A site that mixes exposed charges with small nonpolar patches poses a chemical problem: a binder must cover those patches while compensating the polar groups it strips of water. The site here, on a secreted protein from Mycobacteriaceae, was of this kind, and the binder was a nanobody.

Target sequence: MTGMGRITAALLATASTATLTLALAPAAEAAPHQVKYVISSDRDFLSQTLVLQNEPPSKSAYDTESSKYLVRNSTRIAPDAPFVVETTLNDPTQWAYVSASAAAKAVTGAPVFHCEVYVDGALATQADGETAVTCSLRQW

Starting nanobody: QLQLVESGGGLVQAGGSMRLSCAASGTIKSSIVGWHRQAPGKQRELVAKIFFSHANYDDSVKGRFTISRDNTKNTVYLQMNSLKVEDTAVYYCAARPLGGSGEEYWGQGTQVTVSS

Structure prediction before any mutation:
């Protein structure tokens, strides 16, 4: 009479060990925020923009060499050609900044600029300005 | 495709007031919206335009006309005060959405007649 042993209770071995993985879940790293800068204009002008595109590791790093982080562009902004930059920032309320100014003297009238900053798809700030505009989430 | 319908035109005495409306079939929030007019025998001319919070006016109407926008109703207004016989024209609304093909959409016009 054999029948007894084989239940194979052995097979339980053990998958039970696999269940410990929950204890090892890493702390979720905060995802950086998606930041979108938009500048629109009612007229076609060559414009200079400043964009906080690369996040500084500290305020001190920014003060030492801001041009690594605050990127300048010379570009045309027009009703059919808005200026758009997308980046990621860990702290948009510390760093997010965009500005534009008309690069040439306008005998025929100044442009009106409109700027917007989006954080994770939501509008965070906007502004209008003749000749120049600034949108910033910085407190400084 | 954006459709625009003007209303509010008619006959008014010189010195009177009138408000024109331009109802849009869709959002005009991020459009350049203007009022134009064409008097008999003259070329069509821009009278006023609005872009977000900024309005611009032809010199002939400054201080008398006001353009405004209600984005919740997709409607732009032209308030015309101190009307003169020379303001007699067909008034057209035009809108140019930003970021697209650059197309400008026009209404069919509304007649404004200022009698002396």
């Amino acid at each position: 009479m054999t029948g007894m042993g084989r239940i194979t209770a052995a097979l339980l071995a053990t998958a039970s060990t696999a269940t410990l993985t929950l204890a090892l879940a890493p702390a979720a790293e905060a995802a950086p925020h998606q930041v979108k800068y938009v500048i629109s204009s009612d007229r076609d002008f060559l414009s200079q923009t400043l964009v906080l595109q690369n996040e500084p590791p500290s305020k001190s790093a920014y003060d030492t060499e801001s041009s690594k982080y605050l990127v300048r562009n010379s570009t045309r902004i027009a009703p059919d050609a808005p200026f758009v930059v997308e980046t990621t920032l860990n702290d948009p309320t510390q760093w997010a900044y965009v500005s534009a100014s008309a690069a040439a003297k306008a005998v025929t009238g100044a442009p009106v600029f409109h700027c917007e900053v989006y954080v994770d798809g939501a509008l965070a700030t906007q502004a209008d300005g003749e000749t120049a505009v600034t949108c910033s989430l910085r407190q400084w | 495709q954006l459709q625009l319908v003007e209303s509010g035109g008619g006959l008014v005495q010189a010195g009177g007031s009138m408000r024109l409306s331009c109802a849009a079939s869709g959002t005009i929030k991020s459009s350049i919206v203007g009022w134009h007019r064409q008097a008999p025998g003259k070329q069509r001319e821009l009278v006023a335009k609005i872009f977000f919070s900024h309005a611009n006016y032809d010199d002939s109407v400054k201080g008398r006309f006001t353009i405004s926008r209600d984005n919740t109703k997709n409607t732009v207004y032209l308030q015309m005060n101190s009307l003169k016989v020379e303001d007699t024209a067909v008034y057209y609304c035009a809108a140019r959405p930003l970021g697209g093909s650059g197309e400008e959409y026009w209404g069919q016009g509304t007649q404004v007649t200022v009698s002396s």

The target's strands supplied S40, S41, V112, F113, H114, E116, D128 and E130, and its loops supplied D42, R43, P79, D80 and P82. Numbering is sequential along each chain, without an antibody scheme. Each round made substitutions in the best nanobody so far, called the baseline. All structures and outcomes came from computational prediction, so real binding may differ.

## Round 1: F51R and S53T

Predicted binding after F51R and S53T was far worse than the baseline's. In the binder's second binding loop, CDR2, F51 had rested against target S40, S41, D42 and V112, while S53 had hydrogen-bonded to target D128. Arginine put a charge in place of a nonpolar ring, and threonine added a methyl group. Either might have interfered, but the variant could not be placed reliably.

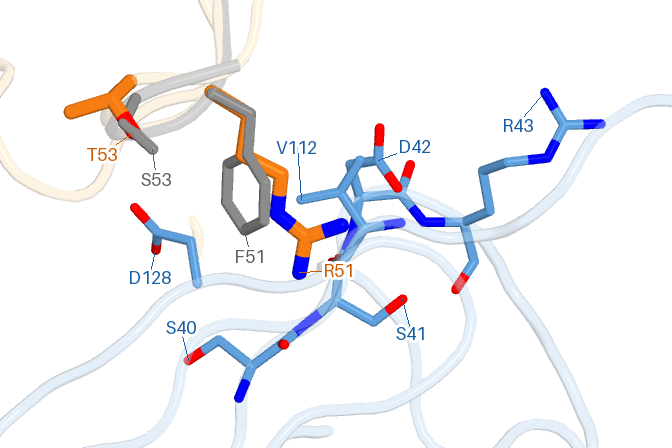
F51R and S53T laid onto the earlier pose near target S40, D42, V112 and D128, with old side chains gray, new ones orange and target residues blue. Each close-up shows one of several predicted models, with close polar atoms joined by dashes; the description keeps to bonds found in a majority of the models.

## Round 2: F51Y and G99A

Versus the baseline, F51Y with G99A was predicted to bind far worse. Binder G99, in CDR3, had made a backbone-to-backbone hydrogen bond with target P79. The new contacts were uncertain, but alanine may have restricted that backbone, or tyrosine's hydroxyl may have lacked a partner.

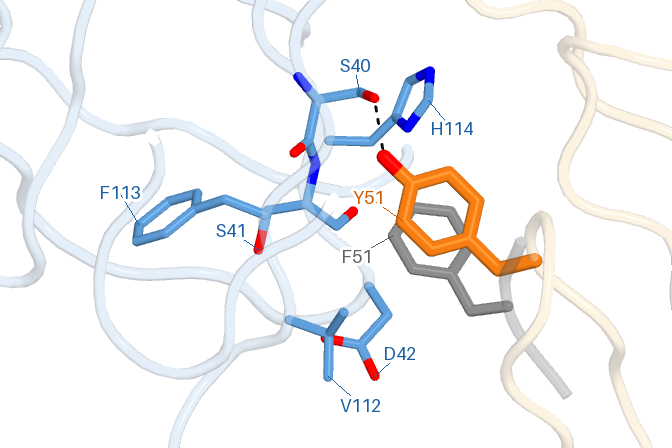
F51Y beside target S40, S41, D42 and V112.

## Round 3: L98Y

Once L98Y was made, the binder was expected to grip the target more loosely than the baseline did. L98 in CDR3 had leaned on target P79, a natural pairing of nonpolar surfaces. No dependable arrangement emerged for tyrosine, whose large, rigid ring perhaps fitted less well than leucine's branched tip.

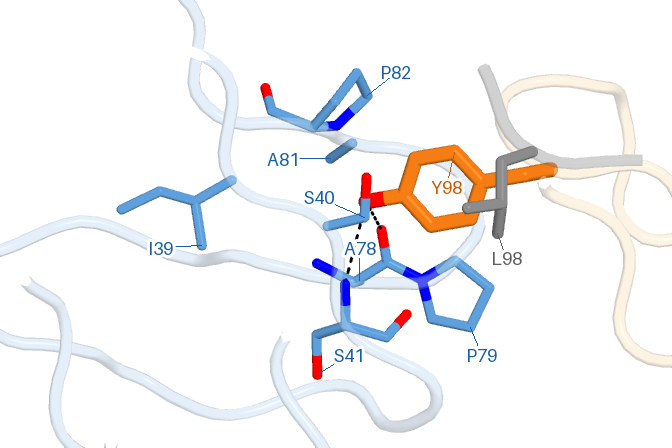
L98Y near target S40, S41, P79 and P82.

## Round 4: F51Q and G99V

Calculations indicated that F51Q with G99V strongly disfavored complex formation. Glutamine replaced the ring beside target V112 with a polar amide, while valine added branching where the binder's backbone had met target P79. With the binding geometry unresolved, either could have been responsible.

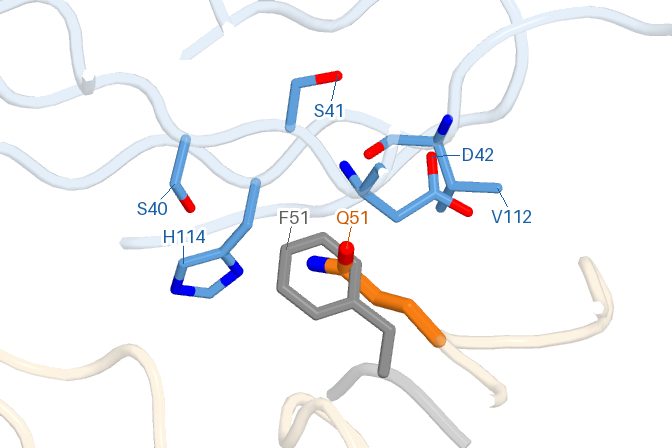
F51Q beside target S40, D42, V112 and H114.

## Round 5: L98F

Under L98F, modelled binding was far worse. Leucine's contact with target P79 had no trustworthy counterpart in the variant. Since phenylalanine lacks tyrosine's hydroxyl, the two single substitutions suggested that aromatic size or shape was the difficulty at binder position 98.

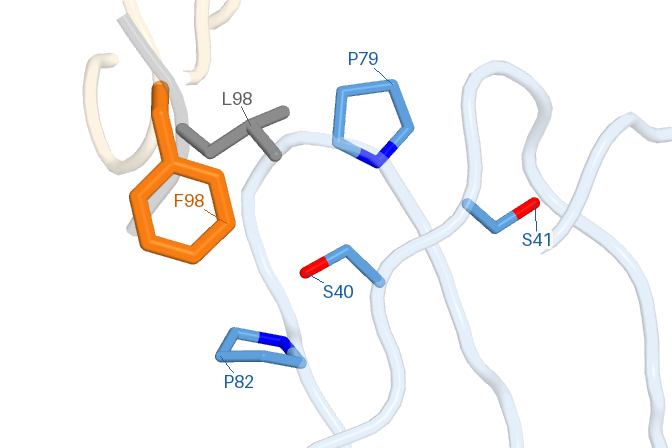
L98F near target S40, S41, P79 and P82.

## Round 6: F51M and G100Y

Computed binding after F51M and G100Y fell far below the baseline's. Methionine kept binder position 51 nonpolar but gave up the flat face presented to target S40 through D42. Tyrosine added bulk in CDR3, where G100 had only grazed target D80. The predicted complex was too uncertain to explain the loss.

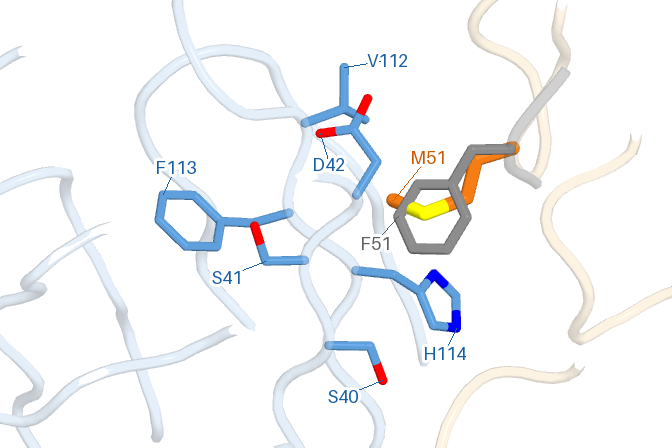
F51M beside target S40, D42, V112 and F113.

## Round 7: G99T and G100D

Compared with the baseline, G99T with G100D was expected to bind much more weakly. No reliable new contacts could be read. Glycine permits backbone angles that other residues resist, so replacing both may have distorted CDR3 beside target P79. The new aspartate might also have been repelled by target D80.

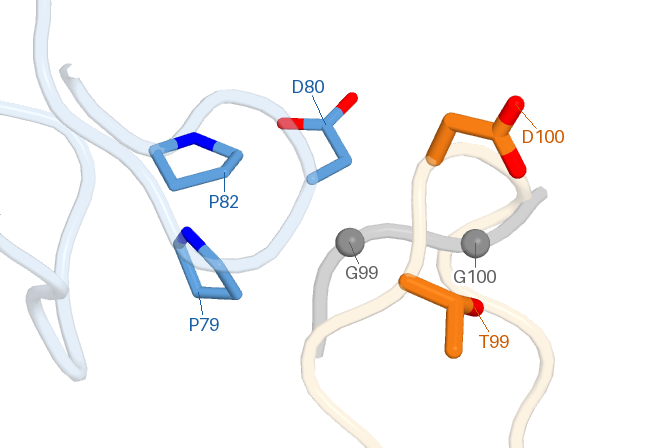
G99T and G100D near target P79, D80 and P82.

## Round 8: S53D and R96H

With S53D and R96H in place, the predicted grip was looser than the baseline's. Aspartate put a negative charge where serine had bonded to target D128, making repulsion plausible. However, binder R96 in CDR3, which had just brushed target P79 and D80, changed too, and the variant's placement was doubtful.

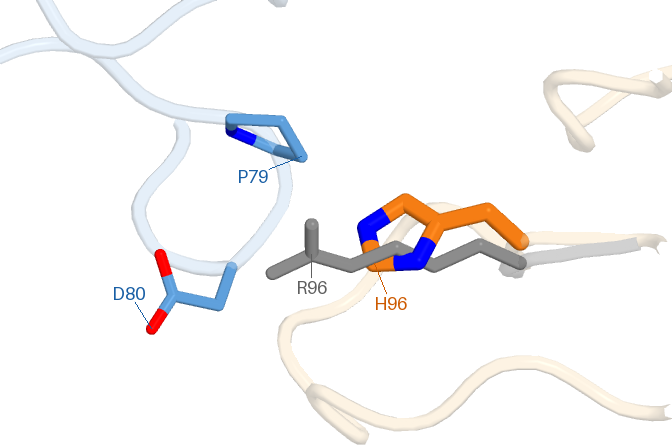
R96H laid onto the earlier pose near target P79 and D80.

## Round 9: I32M

The calculations indicated that I32M favored complex formation. In CDR1, methionine lay against target D42 and P79, as isoleucine had, and elsewhere binder K29 gained a salt bridge with target E116. The longer, unbranched side chain may have let the loop settle more comfortably. I32M entered the baseline.

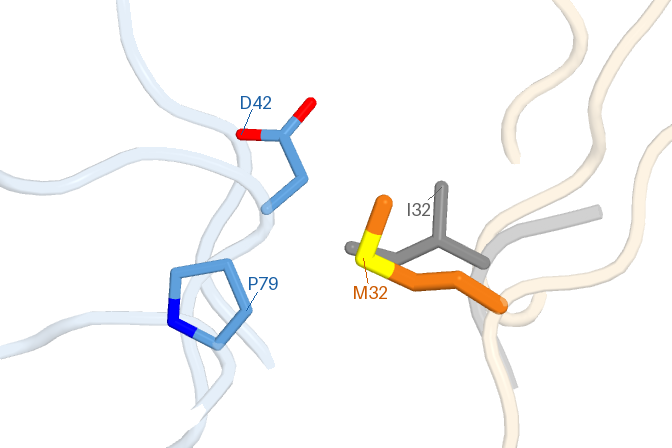
I32M beside target D42 and P79.

## Round 10: K29Y and N56E

Under K29Y and N56E, predicted binding was better. Binder position 29 in CDR1 traded its salt bridge for packing against target E116 and hydrogen bonds to target H114, E116 and Q126. In CDR2, N56 had lacked a steady partner, whereas E56 formed a salt bridge with target R43, despite lying near the like-charged target D42.

Binder F51 also reached target F113, and binder R96 settled against target P79, while binder K49 sat near the positive target R43. The gain could not be assigned to either substitution alone, and both were carried forward.

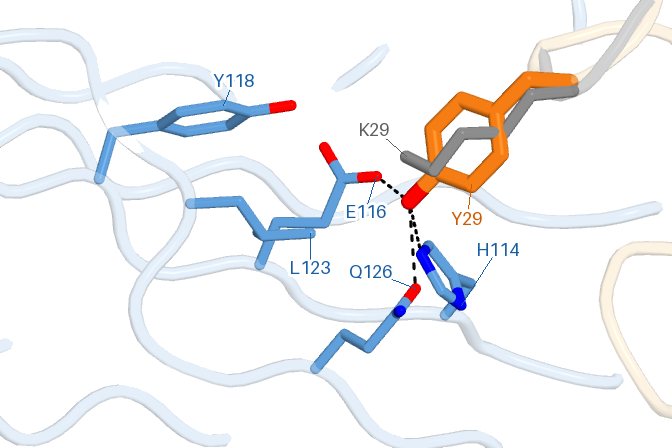
K29Y near target H114, E116 and Q126.

## Round 11: F51L and G100I

Binding after F51L and G100I was modelled as far worse than that of the new baseline. Binder F51 had spanned target S40 through D42 and V112 through H114. Leucine may have covered that patch poorly, or isoleucine may have strained CDR3 near target D80, but no clear structure was available to decide.

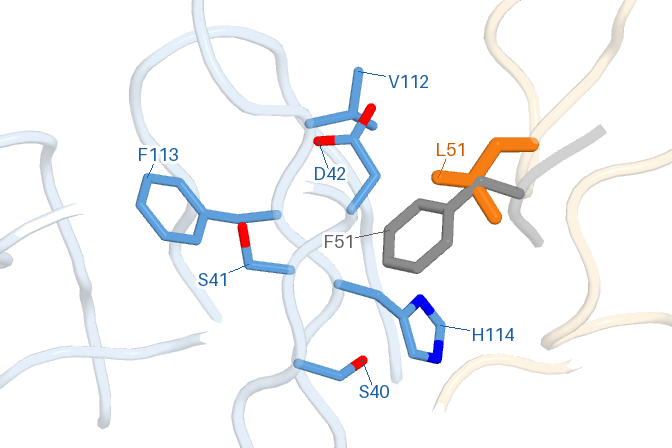
F51L beside target S40, D42, V112, F113 and H114.

## Round 12: M32G and F52L

Against the baseline, M32G with F52L was computed to bind far worse. Glycine removed the side chain that had touched target D42 and P79, and leucine replaced the CDR2 ring lying against target H114. Lost packing was a reasonable inference, although the variant's orientation remained unsettled.

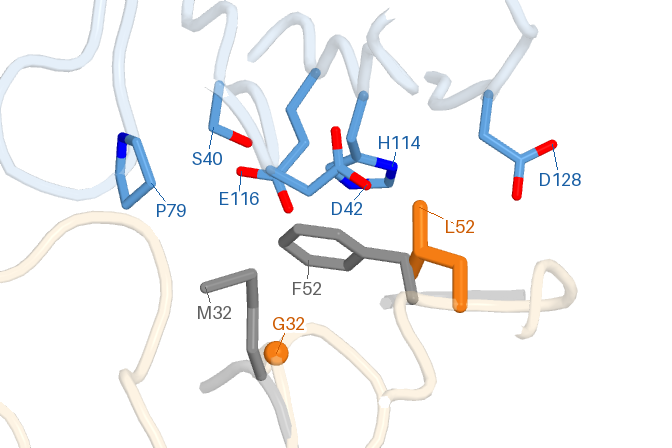
F52L and M32G near target D42, P79 and H114.

## Round 13: K49G and G99N

Once K49G and G99N were made, the binder was expected to hold on far more loosely. In CDR2, K49 had been near target R43, and glycine made no lasting contact. Binder N99 lost the backbone hydrogen bond to target P79 and merely skimmed target P82. Binder F51 and R96 also lost their packing against target F113 and P79, respectively. Any relief of charge repulsion was apparently outweighed.

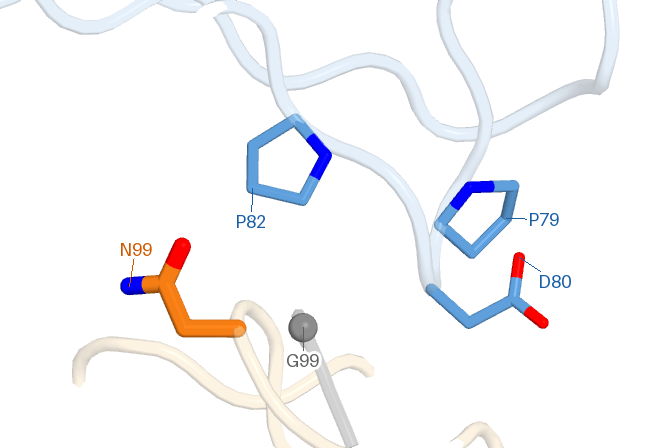
G99N near target P79, D80 and P82.

## Round 14: F51W and H54N

By calculation, F51W with H54N heavily disfavored the complex. Tryptophan may have been too large for the patch that phenylalanine had covered, or asparagine may have forfeited the contact between binder H54, also in CDR2, and target V112. The structure was too uncertain to distinguish these possibilities.

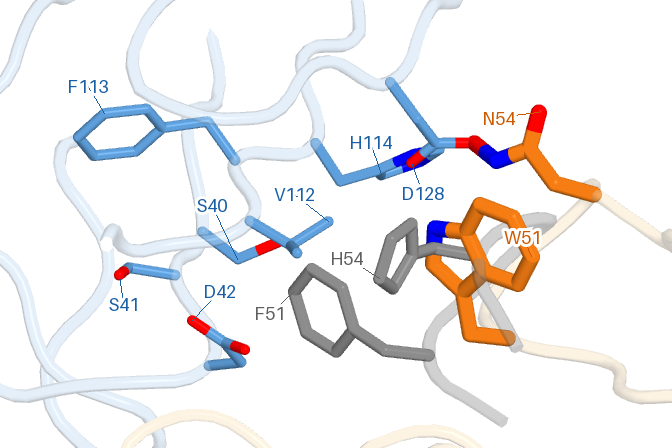
F51W and H54N near target D42, V112, H114 and D128.

## Round 15: Y29K and R96F

Under Y29K and R96F, predicted binding improved. The restored lysine gave up tyrosine's hydrogen bonds and found no consistent partner. Binder F96 lay against target P79 and D80, where arginine had packed only against the proline. Aromatic faces often pair well with proline rings, which offered a possible explanation, though R96F was not tested alone. Both substitutions joined the baseline.

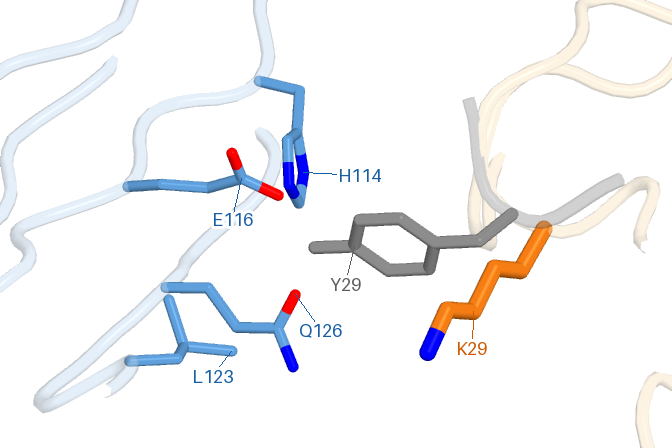
Y29K near target H114, E116 and Q126.

## Round 16: L98G and G100N

Expected binding after L98G and G100N was far poorer than the baseline's. Binder G98 scarcely reached target P79, and position 100 exchanged a glancing contact with target D80 for one with target D44. Binder M32 lost its packing, and binder K49 lost a salt bridge with target D42. Meanwhile, binder K29 paired with target E116, binder F52 met target S40, and binder E56 approached the like-charged target E130. Such scattered changes suggested that the whole binder had shifted.

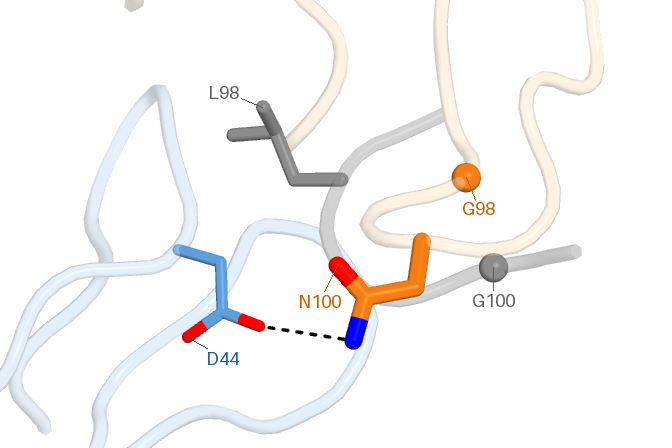
L98G and G100N with target D44, the old binder laid onto the new pose.

## What the predictions favored

The best design came from round 15 and was predicted to bind far better than the start. It carried I32M, N56E and R96F, with position 29 back to lysine.

Final nanobody: QLQLVESGGGLVQAGGSMRLSCAASGTIKSSMVGWHRQAPGKQRELVAKIFFSHAEYDDSVKGRFTISRDNTKNTVYLQMNSLKVEDTAVYYCAAFPLGGSGEEYWGQGTQVTVSS

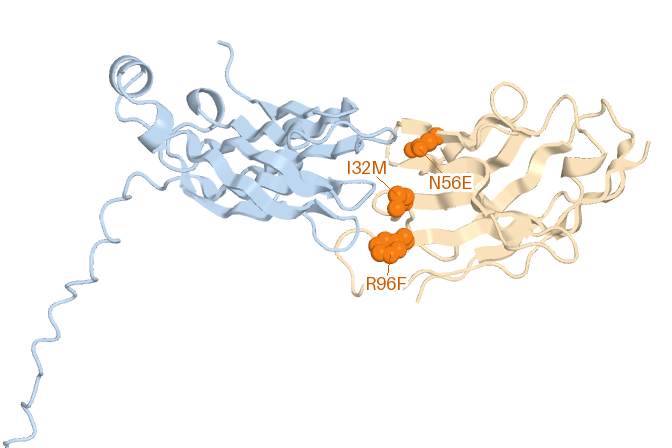
The final complex, with the target pale blue, the binder pale orange and side chains that differ from the start as orange spheres.

Around target P79, the predictions favored nonpolar binder side chains of particular shapes: flexible M32, aromatic F96 and branched L98, with G99 supplying a backbone hydrogen bond. On the strands, they favored binder F51 across the patch around target S40 and V112, and binder F52 against target H114. Polar groups completed the interface, with binder S53 and H54 hydrogen-bonding to target D128 and E130, and binder K49 and E56 forming salt bridges with target D42 and R43, respectively.

The clearest thing to avoid was an aromatic ring at binder position 98. Every variant replacing F51, G99 or G100 also had much weaker predicted binding, although those substitutions always came in pairs. With the same caveat, the predictions argued against glycine at binder positions 32, 49 and 98, and against an acid facing target D128.